# Side-chain replacements in a minibinder for bleomycin resistance protein

The starting design was a 72-residue minibinder, modelled with its first helix and second strand lying against a strand of its target, bleomycin resistance protein.

Target sequence: MKFNKLIPELSVKDIHKSKKFYLEILGFKLNYERTEDQFAFISLNGAQMMIEQCNGHWETAELEYPYGRGINFQIEVENIEVILQNLKNHNISLFRDTMINNYSGFTQKEFIVQDPDGYLLRFSQAYSIQ

Starting binder sequence: ATRFVVRAPRDFADAEAVVYRILDERIEGDFAIRVVERRGRRLTVDVFRADDDDTRAAFEENGYTVFSVRPL

Computed backbone of the complex, before any changes:
């Protein structure tokens, strides 16, 4: 795996909750982790990110829900419907319901979900018009 | 899962990422690692969903010494 040139690291309140959300519900892969530091490197279709339980290191101010204010992460995926079904199966509400945008030559489908700490994840998939 | 106790050829600051990268060069598929303990160049690494012989070879080809291999 080639490491991306930009890899966000998110401070999270409870690494175990975050791991369940990203790995079990969203289908991210766990690439590596350090359990003693409560840190994980995860990926989905070449998108890469790190999650680390709050430890004072990156907190530029006191963190309160929702975390990541003013940021969203757009993540292009190969099968958005699988992610939607997994969220539905776990009774997780979306921040923004599915939106379909039609462009010349392709259609884009996207939705937004909050992770356990409120970080906005914007999943998108582009389809060729057939 | 299999626990490897190894010694790295250098005391890498990013030891976990280095281990992941050398394994990724040889192992295909959805493997994962967990660094359970790090003491300088000595690492205890749990490796998931990977062949033990391929994992050992990846370590040794990259200058690591493998002290033990134990199924979990």
């Amino acid at each position: 795996m080639k490491f991306n040139k930009l890899i966000p690291e998110l401070s999270v309140k409870d690494i175990h909750k975050s791991k369940k959300f990203y790995l079990e519900i969203l289908g991210f892969k766990l690439n590596y982790e350090r359990t003693e530091d409560q840190f994980a490197f995860i990926s989905l279709n070449g998108a890469q990110m790190m999650i680390e339980q709050c430890n004072g290191h990156w907190e530029t101010a006191e963190l309160e829900y929702p975390y990541g204010r003013g940021i969203n992460f757009q993540i292009e995926v190969e099968n958005i419907e699988v992610i939607l079904q997994n969220l539905k199966n776990h009774n997780i509400s979306l921040f923004r319901d599915t939106m379909i945008n039609n462009y010349s030559g392709f259609t884009q489908k996207e939705f937004i979900v909050q992770d356990p700490d409120g970080y906005l994840l914007r999943f998108s998939q582009a389809y060729s018009i057939q | 899962a299999t626990r490897f106790v190894v010694r790295a050829p250098r005391d890498f600051a990013d030891a976990e990422a280095v281990v992941y990268r050398i394994l990724d060069e040889r192992i295909e598929g959805d493997f994962a690692i967990r660094v359970v303990e790090r003491r300088g160049r000595r690492l205890t690494v749990d490796v998931f969903r990977a062949d033990d012989d391929d994992t050992r070879a990846a370590f040794e080809e990259n200058g690591y010494t493998v002290f033990s291999v134990r199924p979990l």

On the binder's second strand, I33 made backbone hydrogen bonds with target N31 and E33, and V35 with target E33. Between them, binder R34 formed a salt bridge with target E33. From the helix, binder E16, A17 and Y20 gathered around target Y32, and E16 paired with the target's own R34. Binder Y20 and D24 also reached target M1, while binder D30 rested on target K29.

Every structure and every effect on binding described here was computed, and none was measured. Each candidate was compared with the parent sequence, meaning the best design up to that point.

## 1. R21Q and E37K

Binder R21, on the first helix, only grazed target F3, and binder E37, on the second strand, only grazed target E36. The calculation favored this candidate, which became the parent sequence.

Q21 lay against target F3 and hydrogen-bonded to the backbone of target M1. K37 remained marginal, but binder R39 gained a salt bridge with target E36. A better-fitting amide, more positive charge near an acidic patch, or both may have helped.

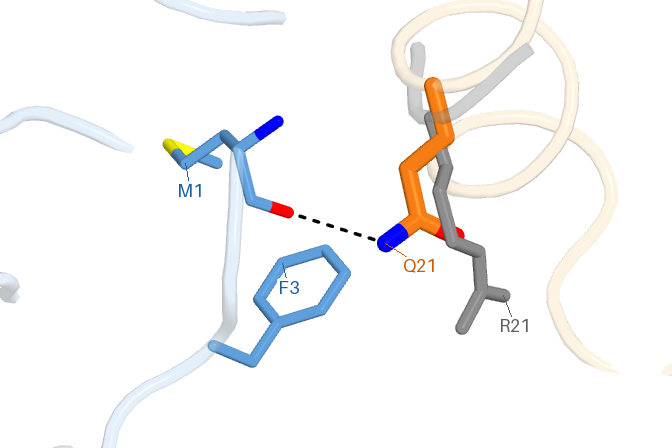
R21Q beside target M1 and F3, with the old side chain in gray, the new one in orange and target residues in blue. Each close-up shows one of several predicted models, with close polar atoms joined by dashes; a bond that most other predictions lack is treated as absent in the text.

## 2. Y20Q and A32Y

Binder Y20 lay against target M1, N31 and Y32 and hydrogen-bonded to N31, while binder A32 touched target L30. The candidate was strongly disfavored.

No reliable bound arrangement emerged. Losing the ring at position 20 or crowding position 32 could each have been responsible.

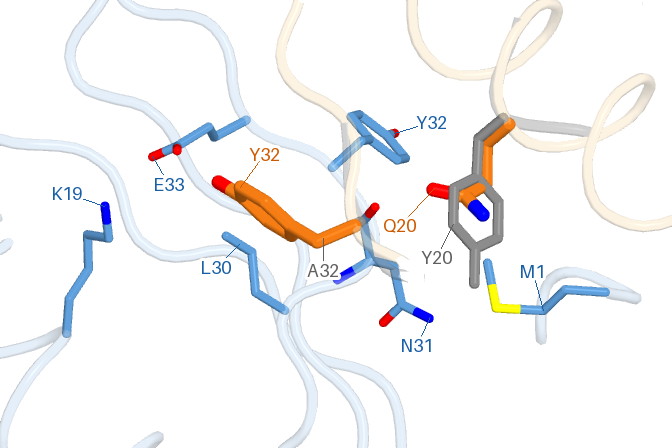
Y20Q and A32Y overlaid on the parent's pose, near target M1, L30, N31 and Y32.

## 3. D14Y and E16A

Binder D14, in a loop, brushed target Y32 and R34, and binder E16 sat against both. This candidate was expected to be a much stronger binder and became the parent sequence.

A16 kept both contacts, Y14 made no lasting one, and binder R38 gained a backbone hydrogen bond to target E36. Alanine is small and suits helices, so it may have seated the helix better, although this pair alone could not assign the credit.

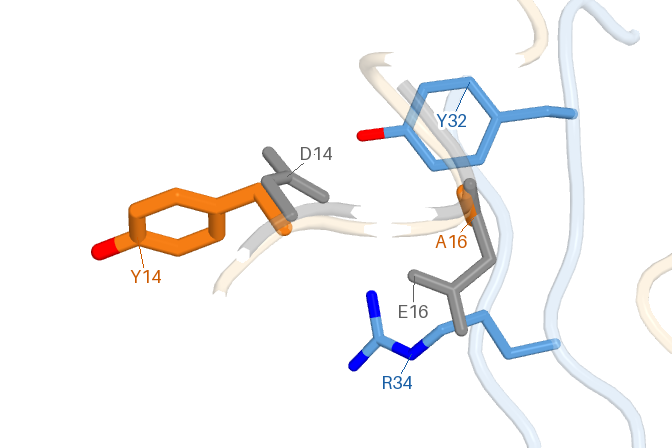
E16A and D14Y with target Y32 and R34.

## 4. A32T and I33N

Binder A32 touched target L30, and binder I33 lay on target Y32 while pairing its backbone with target N31 and E33. The calculation heavily disfavored these replacements.

The binder could not be placed with confidence. Asparagine is polar and a poorer strand former than isoleucine, so it plausibly undermined the pairing, though threonine may have contributed.

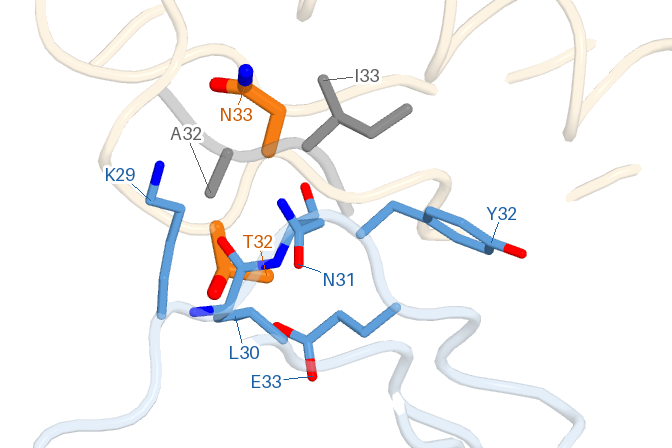
I33N and A32T superimposed on the parent's pose, alongside target K29 through E33.

## 5. Y20Q and R39S

Binder Y20 spanned target M1, N31 and Y32, and binder R39 formed the salt bridge with target E36. A much weaker binder was predicted.

Q20 still reached target M1 and Y32 but lost N31, including the hydrogen bond. S39 had no steady partner, and binder A32 lost contact with target L30. Both replacements removed interactions, so both may have carried a cost.

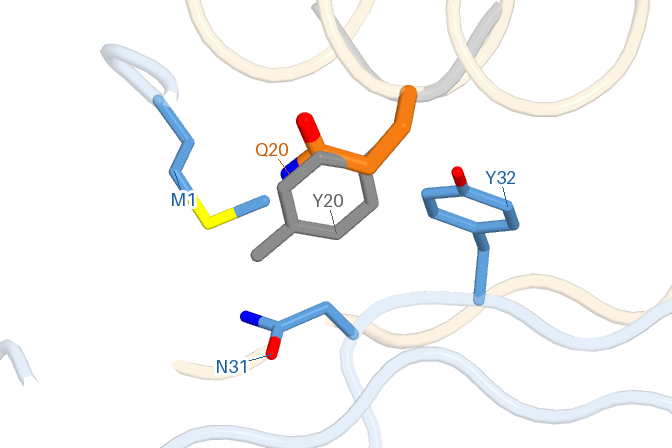
Y20Q with target M1, N31 and Y32.

## 6. D30E and R34A

Binder D30 rested on target K29. Binder R34 formed a salt bridge with target E33 but also lay near the positive charge of target K19. The calculation was indifferent to this candidate, and the parent sequence was kept.

E30 still touched target K29, A34 still touched target E33, and binder V36 gained contact with target T35. The salt bridge appeared dispensable, perhaps because the repulsion disappeared along with it.

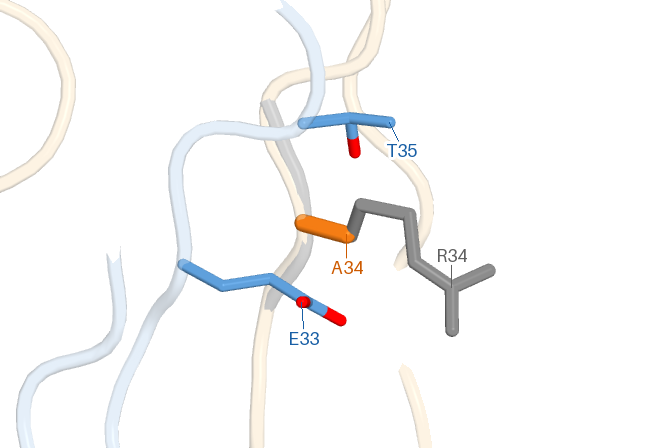
Binder R34A beside target E33 and T35.

## 7. Y20I and A32Y

These replacements altered binder Y20, which met target M1, N31 and Y32, and binder A32, which met target L30. The result was expected to bind far more weakly.

I20 kept target M1 and Y32 but lost N31. Y32 of the binder touched target L30 and N31, while binder A17 lost target Y32. Isoleucine cannot supply tyrosine's hydrogen bond, and the added bulk on the strand may also have shifted the helix.

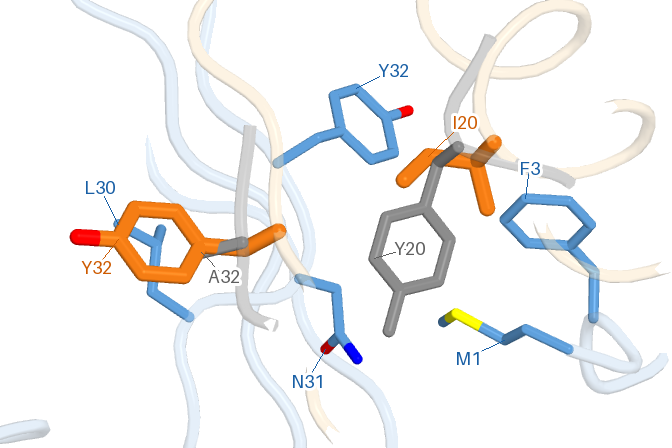
Y20I and A32Y among target M1, F3, L30, N31 and Y32.

## 8. A15Y and P71R

Neither binder A15, on the first helix, nor P71, on the fourth strand, had a steady target contact. Predicted binding was essentially unchanged, and the pair was not carried forward.

Y15 lay against target R34 and hydrogen-bonded to target D37, while R71 found no partner. Added contacts thus did not guarantee a better outcome.

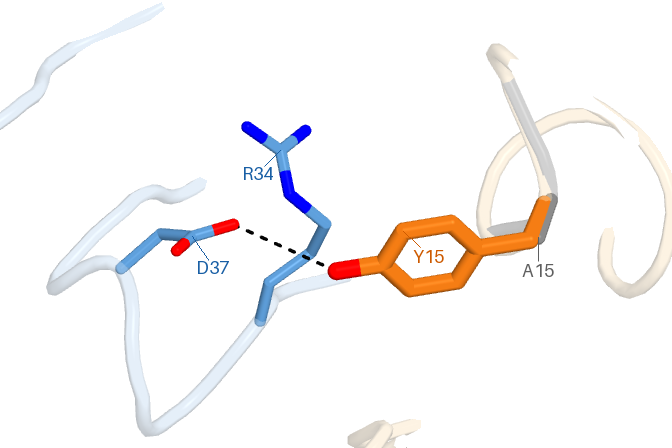
A15Y with target R34 and D37.

## 9. R34Y and V36S

Binder R34 paired with target E33, and binder V36 lightly brushed target T35 and E36. This candidate was sharply disfavored by the calculation.

The modelled complex was too uncertain to interpret. Since alanine had been tolerated at position 34, the lost salt bridge seemed an insufficient explanation. A bulky ring, or the loss of strand-favoring valine, was more plausible.

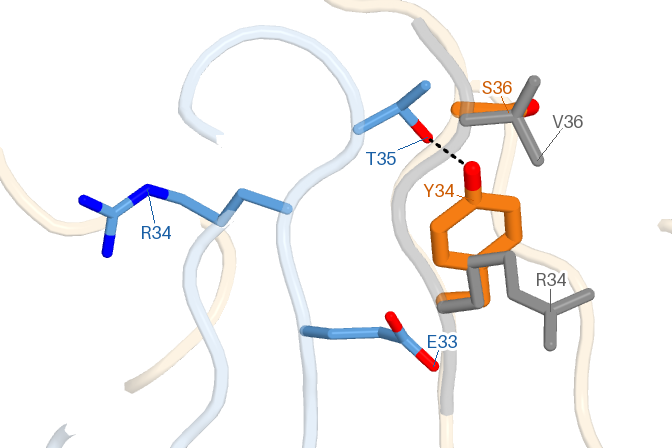
Binder R34Y and V36S near target E33, R34 and T35.

## 10. D30A and R34P

Binder D30 touched target K29, and binder R34 engaged target E33 from the middle of the paired strand. The prediction was for much weaker binding.

No dependable placement was found. Proline lacks a backbone amide hydrogen and tends to distort strands, making it the likelier cause, although D30A was not tested alone.

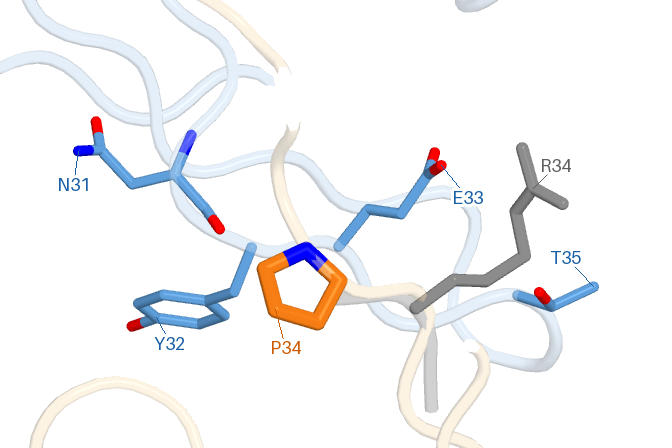
Binder R34P laid onto the parent's pose, with target N31, Y32, E33 and T35.

## 11. F59Y and L72R

Binder F59, on the second helix, and the terminal L72 made no lasting contact with the target. The calculation strongly disfavored their replacement.

The new residues made none either, so the contacts did not explain the result. An effect on the binder's own fold was one possibility.

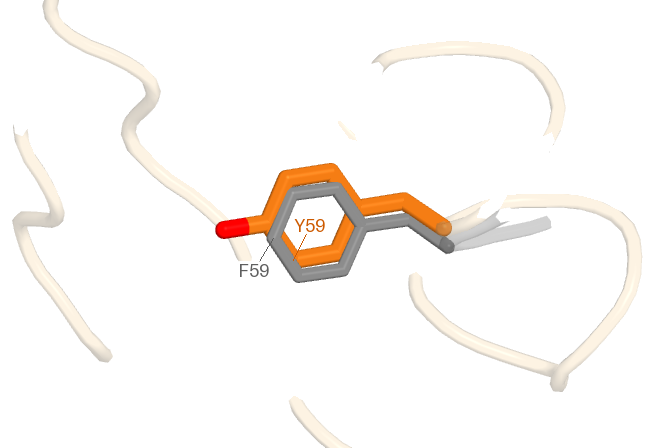
F59Y, with no target residue near enough to be drawn.

## 12. Y14D and L72Q

Binder Y14 and L72 both lay in loops without steady target partners. The candidate came out about level with the parent sequence, which was retained.

The restored D14 again brushed target Y32 and R34, and Q72 remained unengaged. Because position 14 could revert at no evident cost, E16A probably supplied most of the gain in candidate 3.

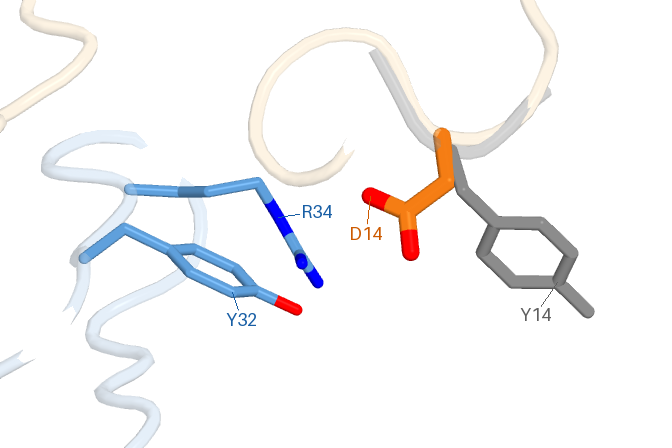
Y14D with target Y32 and R34.

## 13. A16W and V35N

Binder A16 sat against target Y32 and R34, and binder V35 made backbone hydrogen bonds with target E33 and T35. This candidate was expected to be a far weaker binder.

Its position on the target was unresolved. Tryptophan may have been too large for the space alanine occupied, and asparagine may have destabilized the strand.

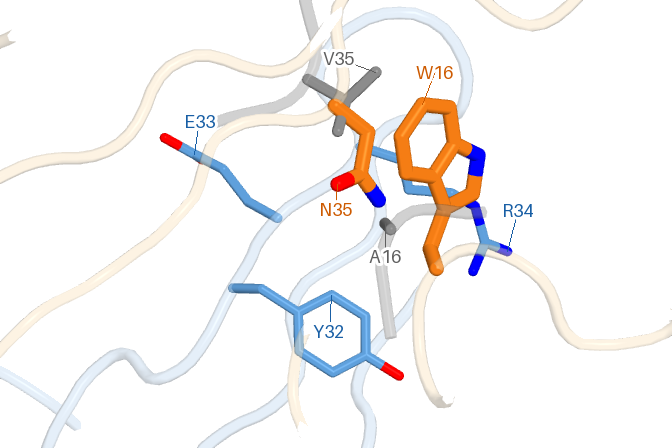
V35N and A16W beside target Y32, E33 and R34.

## 14. V5T and S68T

Binder V5 and S68, on the first and fourth strands, had no regular target contact. The calculation neither favored nor disfavored the pair, so the parent sequence stood.

Neither threonine engaged the target, consistent with mild changes outside the interface.

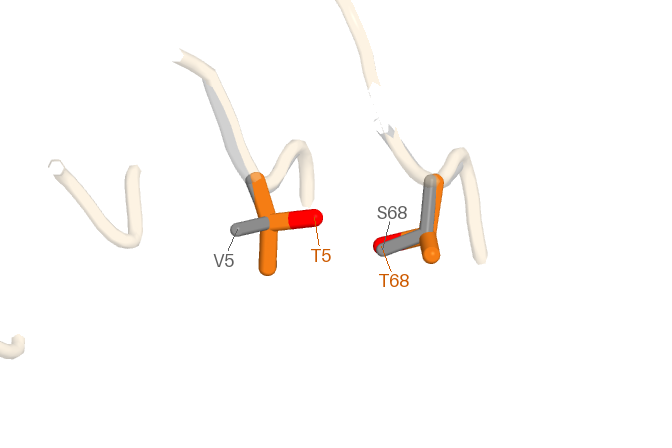
V5T and S68T, with no target residue within drawing range.

## 15. R38L and R49K

Binder R38 made a backbone hydrogen bond to target E36, whereas binder R49 had no steady partner. Expected binding stayed about the same, and neither replacement was adopted.

L38 preserved the bond, and K49 stayed out of contact. A bond made through the backbone can survive a change of side chain, which probably explained the tolerance.

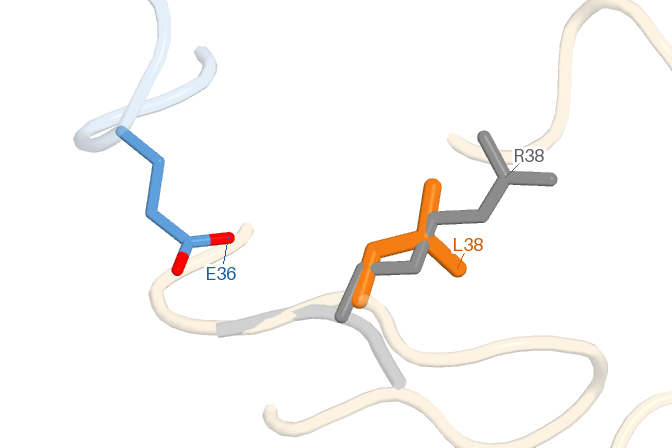
R38L next to target E36.

## 16. Y20N and R34K

Binder Y20 covered target M1, N31 and Y32, and binder R34 paired with target E33. The candidate was disfavored by a wide margin.

No trustworthy complex was obtained. Lysine kept the positive charge, so suspicion fell mainly on asparagine, which is much shorter than tyrosine.

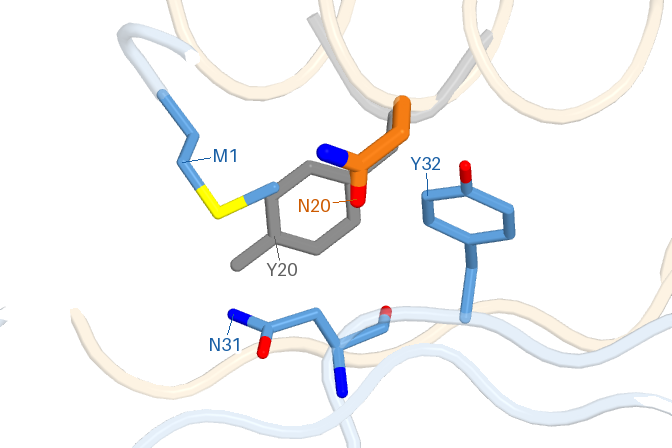
Y20N with target M1, N31 and Y32.

## 17. I33Y and R38K

Binder I33 lay on target Y32 within the strand pairing, and binder R38 bonded through its backbone to target E36. Much weaker binding was expected.

The prediction did not settle on a bound arrangement. As position 38 had accepted leucine, the large ring at position 33 was the more probable cause.

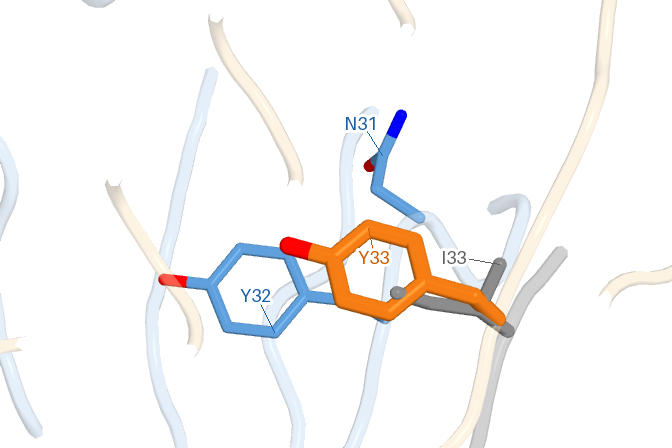
I33Y beside target N31 and Y32.

## 18. D24L and I33F

Binder D24 touched target M1 and hydrogen-bonded to its backbone, while binder I33 rested on target Y32. The calculation disfavored this candidate, though less severely than the previous one.

L24 still touched target M1 but lost the hydrogen bond. F33 kept the backbone pairing and the contact with target Y32. Elsewhere, binder Y20 exchanged target M1 for F3, and binder A17 and A32 lost target Y32 and L30, respectively. The larger ring, the missing bond or both may have shifted the binder.

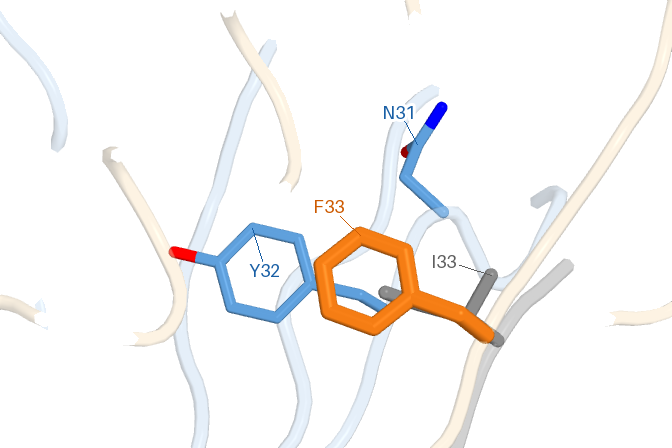
I33F with target N31 and Y32.

## 19. R34Y and R49W

Binder R34 lay near target K19 and paired with target E33, while binder R49 had no lasting contact. The candidate was expected to be a much weaker binder.

It could not be positioned reliably. Both candidates containing R34Y fared badly, suggesting that tyrosine fitted poorly there, although each carried a second replacement.

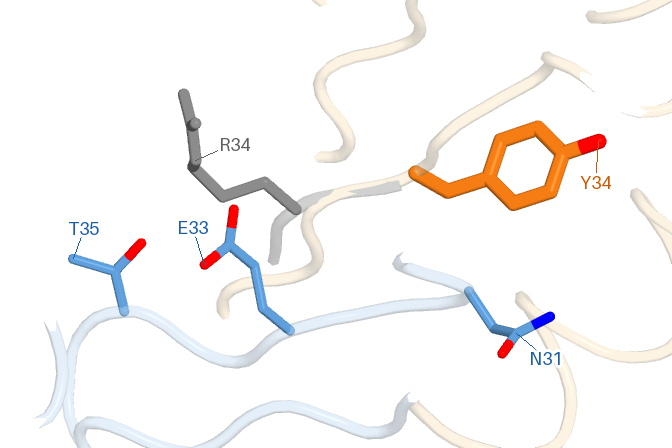
Binder R34Y overlaid on the parent's pose, with target N31, E33 and T35.

## The final design and what the target wants

Candidate 3 was the best overall. It carried D14Y, E16A, R21Q and E37K, was strongly favored over the start, and had a confidently predicted interface.

Final binder sequence: ATRFVVRAPRDFAYAAAVVYQILDERIEGDFAIRVVKRRGRRLTVDVFRADDDDTRAAFEENGYTVFSVRPL

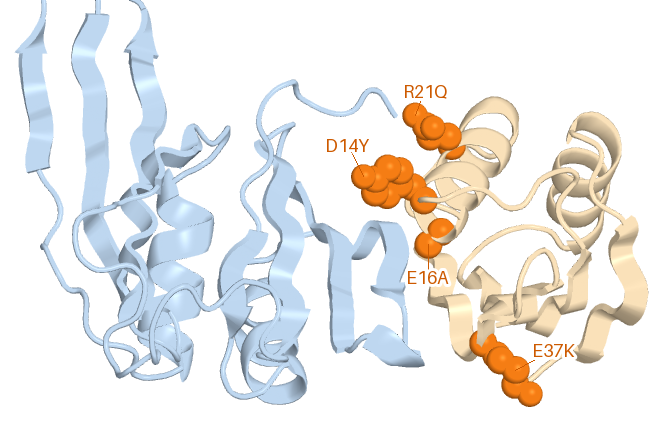
The whole final complex, with the target in pale blue, the binder in pale orange and side chains that differ from the start as orange spheres.

The predictions favored a binder strand paired with target N31 through T35, carrying the β-branched residues I33 and V35 and a small A32. Binder position 34 accepted arginine or alanine, and position 38 arginine or leucine. R39 supplied a salt bridge to target E36.

On the binder's helix, they favored alanine at position 16 against target Y32 and R34, and tyrosine at position 20 across target M1, N31 and Y32. Binder A17 and Q21 against target F3, and D24 bonded to the backbone of target M1, completed that face.

Because replacements came in pairs, the cautions remained inferences. The predictions argued against replacing binder Y20, against bulky rings at binder positions 16 and 32 to 34, and against proline or asparagine in the paired strand.